# Reading a nanobody interface, one mutation at a time

Our starting design is a 115-residue nanobody that sits against the strands and loops of its target, a DUF1508 domain-containing protein from Porticoccus.

Target sequence: MSSSYELHKDNEGAFNFSLKTEDGETILVSKPYFSKGSAINDISELQHICNYENNYQRNVSDGNEHYFELQTPRRKIIGTSPMFSSAESMENAIGLAKSVGTTKVINTH

Starting nanobody: QLQLVESGGGLVQAGGSMRLSCAASRNASKSNAGWHRQAPGKQRELVAKIMHPFRMDADSVKGRFTISRDNTKNTVYLQMNSLKVEDTAVYYCAASGQVQSSYYWGQGTQVTVSS

Predicted starting complex, target first:
């Protein structure tokens, strides 16, 4: 398996995508979209911007969990990571997102 | 299984506001939720959705409807502002899990917007 964007339509007719490692672990999950085309457009933007450190916003939840949000240069948030128990785990996931976010593999479900 | 009960519908003048409630029978704090509507002779349409931390509304209601959640009450709300006669419909609450394996519907609540 390779790293991929996984695009889904849910039971309410909304679309979202996730970026997954080649082992199938989720790196980030997108916001929902009303159309498939809008989701695909944001995948394309993410592929071009995922390499840039300034697009990652680091956060700590009320439960002292670490997570990141990936945003465009214009500060539109496209997706969010899972929660991590440490800043180190979050930083490793950011490094992975930078590395594999350029994948051209898009699976539609 | 999860039971959903809508309330808060009724008659309202055009330009007015109304808040719908969707009470869940058990803790649904992490489930995705949405509001759909069906006007007479029309297909059911998604008008607002919450997928924490994200929220969205349909173009037909853009900026006028806001979905929210109170996890302490297991209740999802739809705040409807600047109502139009075209918003007249039966409104249904839906909730689904993080995985697209099942979702649940309420019985619906009638909203009637008079001119």

Every structure and binding outcome here comes from computation, with nothing measured in the lab. Residues are numbered sequentially along each chain, not by an antibody scheme.

Most contacts come from the nanobody's CDR2 loop. Its K49 forms salt bridges with target D10 and E12, while its M51, F54, M56 and A58 lie along the target's S30 to F34 stretch and nearby residues. From the framework, H36 hydrogen-bonds to target E12 and L46 rests against target F34. In CDR3, Y103 meets target N11.

Each variant is made from, and compared with, the best design so far, which we call the parent.

## 1. K49E

Is K49E tolerated without loss of affinity? No, predicted affinity falls sharply. The lysine pairs with target D10 and E12 and touches A14, whereas the glutamate variant has no reliable pose. The likely cause is an acid placed beside two other acids, turning attraction into repulsion.

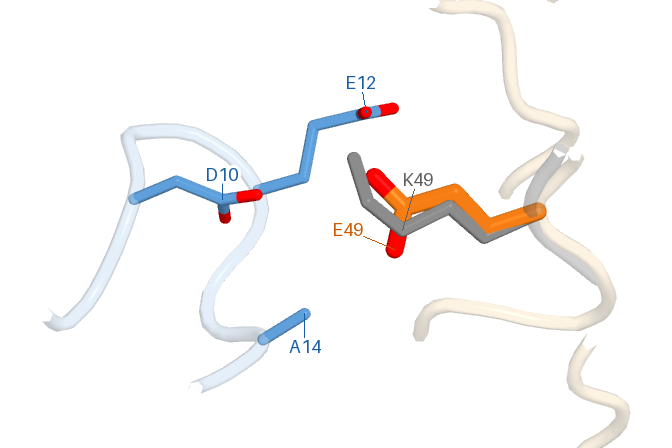
K49E overlaid on the parent's pose, with the old side chain in gray, the new one in orange and target D10, E12 and A14 in blue. Dashes in these pictures mark polar contacts in a single prediction; the description keeps to bonds found in a majority of the models.

## 2. V99I

Which direction does binding move with V99I? It is predicted to stay about level. Neither side chain at this CDR3 position keeps in contact with the target, so the extra carbon seems to have little to offer. The parent stays.

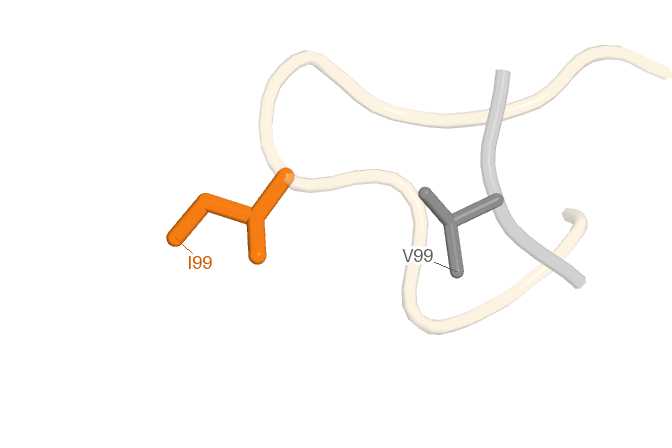
V99I, with the parent overlaid on the variant's pose and no target residue near enough to draw.

## 3. M51D

Does M51D raise, lower or preserve binding? It lowers predicted binding severely. Methionine fits against target N16, K31 and P32, and with aspartate the nanobody no longer docks convincingly. A short, charged side chain is probably a poor substitute for that flexible nonpolar contact, even with a target lysine nearby.

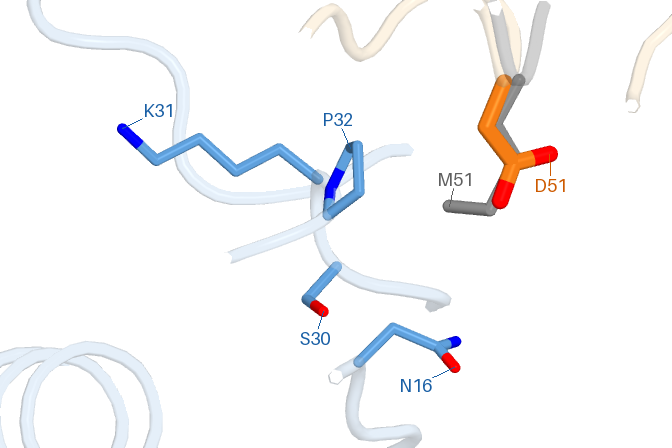
M51D overlaid on the parent's pose, beside target N16, S30, K31 and P32.

## 4. G34H

Can the nanobody take G34H without losing affinity? No, the modelled loss is large. This CDR1 glycine just grazes target E12, and histidine leaves the binding mode uncertain. There may be no room for a ring here.

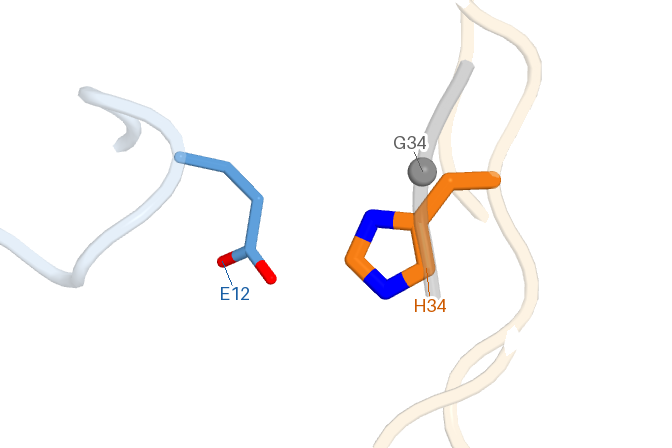
G34H beside target E12.

## 5. K30N

Which way does K30N move binding? Upward, by prediction, and this variant becomes the parent. Neither lysine nor asparagine at this CDR1 position has a lasting contact with the target, so the contacts do not explain the gain.

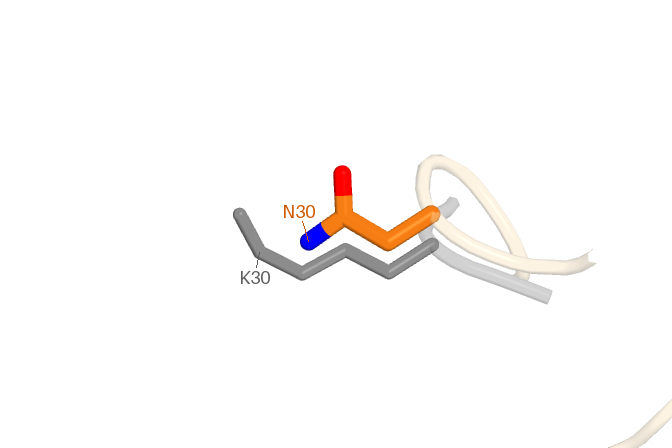
K30N, with no target residue close enough to show.

## 6. F54G

Does F54G strengthen, weaken or preserve binding? It greatly weakens computed binding. The phenylalanine spans two target segments, touching S30, K31 and P32 in one and I77, G79 and T80 in the other. Glycine removes that bridge, which plausibly explains why no dependable pose emerges.

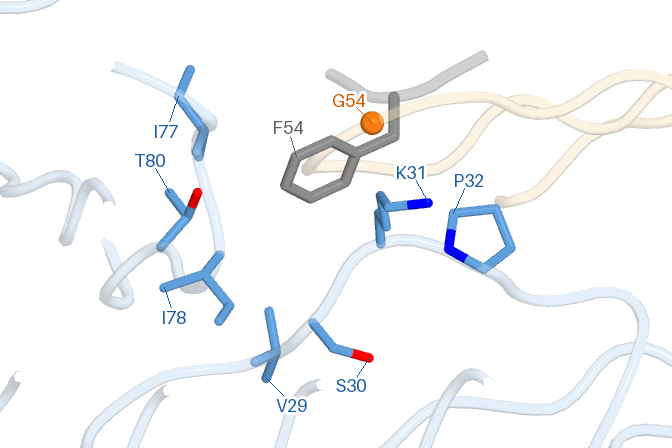
F54G among target V29 to P32, I77, I78 and T80.

## 7. G34R

Is affinity maintained with G34R? No, it is predicted to drop steeply. In the current parent, the backbone of G34 hydrogen-bonds to target E12. Arginine might look like a good partner for that acid, but the variant cannot be placed with confidence, suggesting that space matters more than charge.

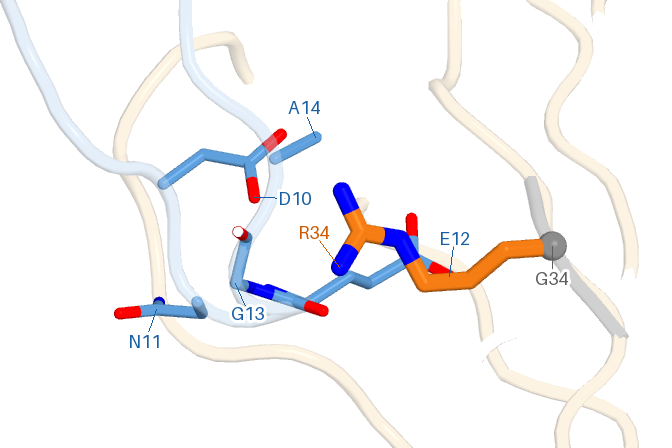
G34R overlaid on the parent's pose, next to target D10 through A14.

## 8. N32G

Where does binding go with N32G? Downward, in the prediction. Neither version of this CDR1 residue steadily touches the target, but the nanobody's M51 loses its contact with target N16. Glycine may loosen CDR1 and disturb CDR2 indirectly.

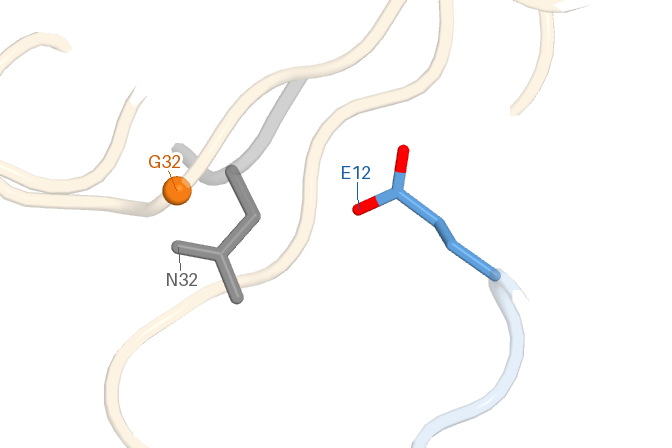
N32G with target E12.

## 9. A33F

Does A33F raise, lower or preserve affinity? It lowers expected affinity by a wide margin. The alanine only brushes target E12, and phenylalanine yields no trustworthy pose. As at neighboring nanobody position 34, bulk seems hard to accommodate.

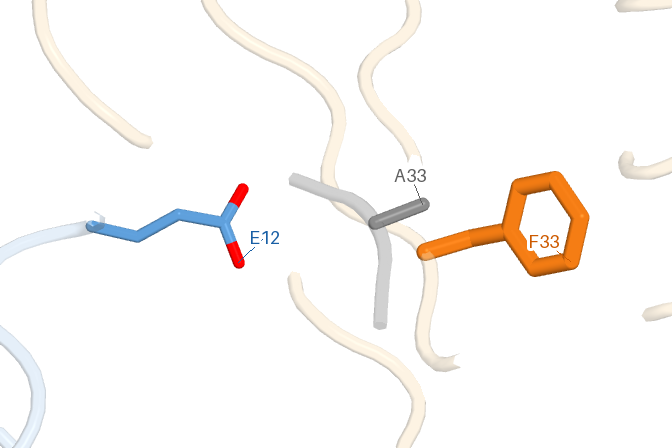
A33F near target E12.

## 10. D57Y

Is D57Y tolerated without loss of affinity? Yes, and predicted affinity even improves greatly. The new parent carries both K30N and D57Y.

Aspartate and tyrosine at this CDR2 position each make only glancing contact with target F34, so no new contact accounts for the gain. Removing a charge or steadying the loop could help, but both are conjecture.

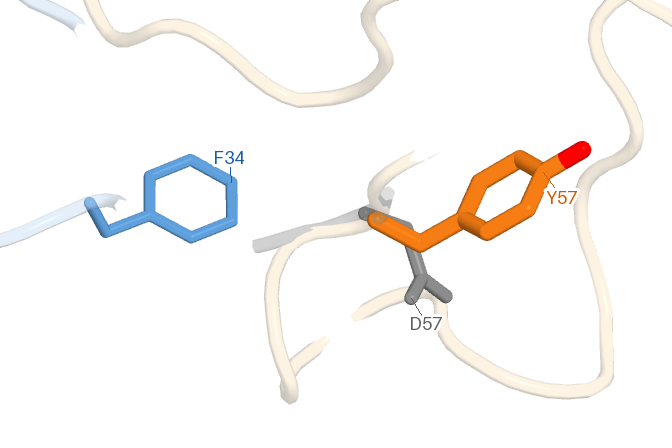
D57Y beside target F34.

## 11. F54G

Which direction does binding move with F54G in this parent? Far downward, according to the prediction. The ring still links target S30 to P32 with I77, G79 and T80, and without it the nanobody again finds no clear pose. Whatever D57Y contributes, it does not compensate.

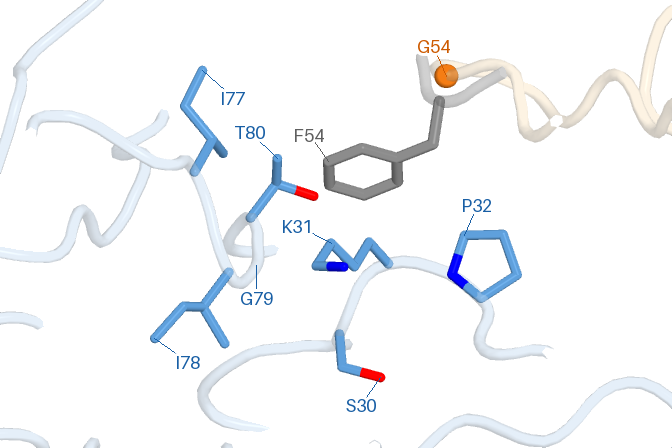
F54G overlaid on the parent's pose, with target S30 to P32 and I77 to T80.

## 12. H52R

Does H52R help, hurt or preserve binding? It hurts predicted binding. Neither histidine nor arginine holds a consistent target contact, leaving the cause unclear. The position lies between the nanobody's M51 and F54, so an effect on loop shape is possible.

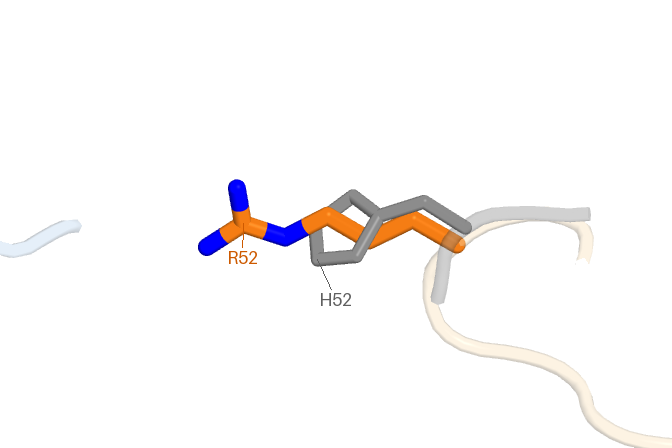
H52R, with no target residue within drawing distance.

## 13. M51F

Does affinity hold up with M51F? No, modelled affinity declines. Phenylalanine keeps the contact with target P32 and picks up V29, but gives up N16 and K31. Alongside the heavier loss with aspartate, this suggests that the site prefers a nonpolar side chain, and a flexible one over a rigid ring.

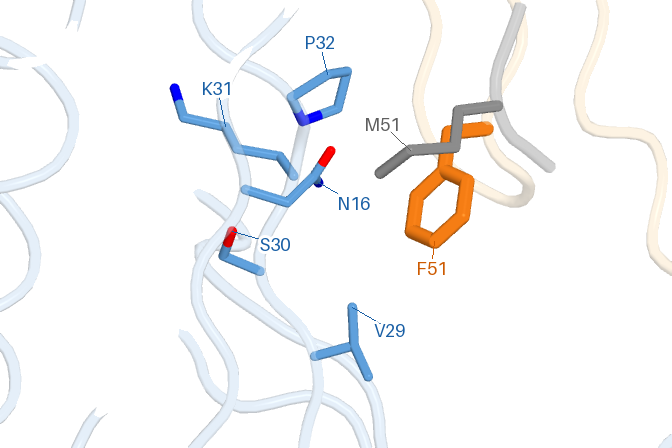
M51F with target N16 and V29 to P32.

## 14. G34N

Which way does binding shift with G34N? Sharply downward, as computed. The parent's backbone hydrogen bond to target E12 gives way to a complex with no well-defined arrangement. Histidine, arginine and asparagine all fare badly here, pointing to tight space or a backbone shape that favors glycine.

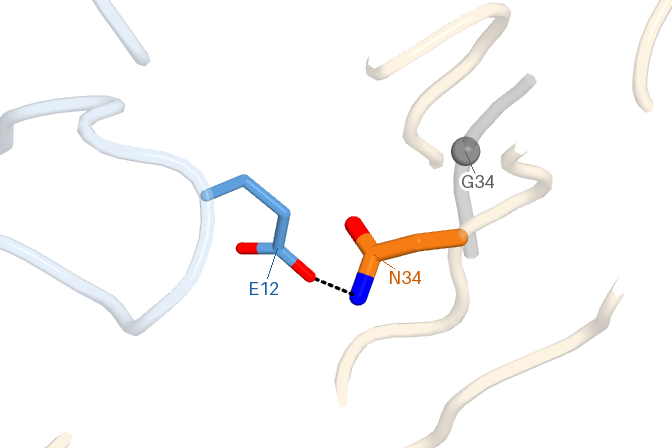
G34N next to target E12.

## 15. M56A

Does M56A raise, lower or preserve binding? It lowers predicted binding substantially. Methionine lies across target P32, Y33 and F34, while alanine reaches only F34. The nanobody's S101 gains a backbone hydrogen bond to target N11, apparently too little to offset the lost nonpolar contact.

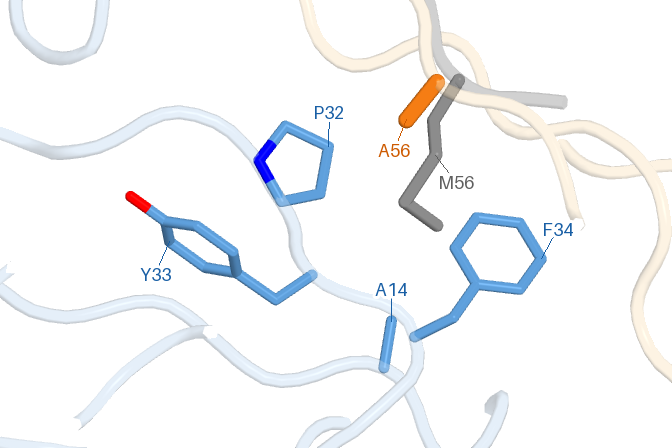
M56A with target A14, P32, Y33 and F34.

## 16. F54M

Is F54M tolerated without a cost in affinity? No, the predicted cost is large. Phenylalanine sits between the target segments around K31 and G79, and with methionine the docking becomes unreliable. Since glycine also does poorly, the site seems to need the ring's size and flat shape, beyond hydrophobicity alone.

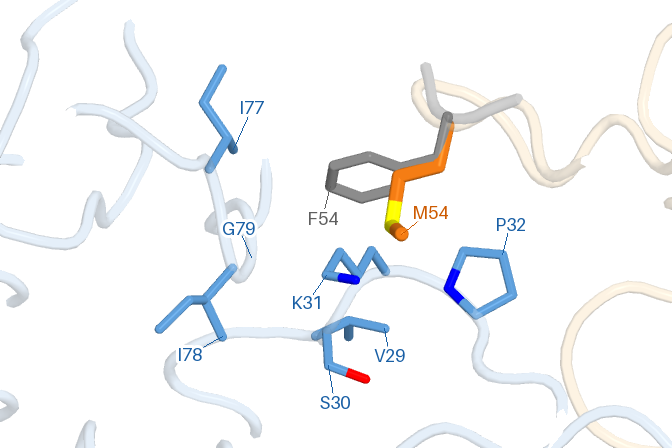
F54M overlaid on the parent's pose, with target V29 to P32 and I77 to G79.

## What this target wants from a binder

The best design carries K30N and D57Y. It is predicted to bind far better than the starting nanobody, though confidence in its modelled interface is moderate.

Final nanobody: QLQLVESGGGLVQAGGSMRLSCAASRNASNSNAGWHRQAPGKQRELVAKIMHPFRMYADSVKGRFTISRDNTKNTVYLQMNSLKVEDTAVYYCAASGQVQSSYYWGQGTQVTVSS

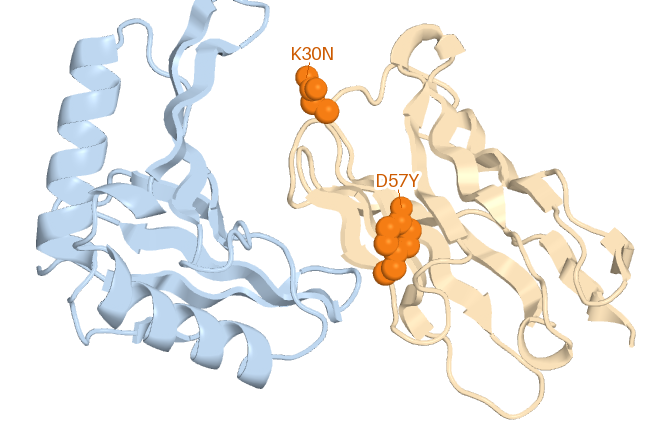
The final complex, with the target in pale blue, the nanobody in pale orange and its mutated side chains, N30 and Y57, as orange spheres.

The predictions favor a nonpolar CDR2 surface around target P32: an aromatic ring at nanobody position 54, a flexible methionine at 51 and a long side chain at 56. The nanobody's L46 and A58 extend this surface onto target F34, although neither is tested by mutation.

At the target's acidic D10 and E12, they favor a positive charge at nanobody position 49, with small residues nearby: alanine at 33 and glycine at 34. In the final model, the nanobody's G34 backbone, H36 and Y103 all hydrogen-bond to target E12.

They also prefer asparagine at nanobody position 30 and tyrosine at 57, for reasons the contacts do not reveal. The binder changes they disfavor are acids at 49 or 51, a ring at 51, bulk at 33 or 34, losing the ring at 54 and shortening 56. Even without steady target contacts, glycine at 32 and arginine at 52 are predicted to cost affinity.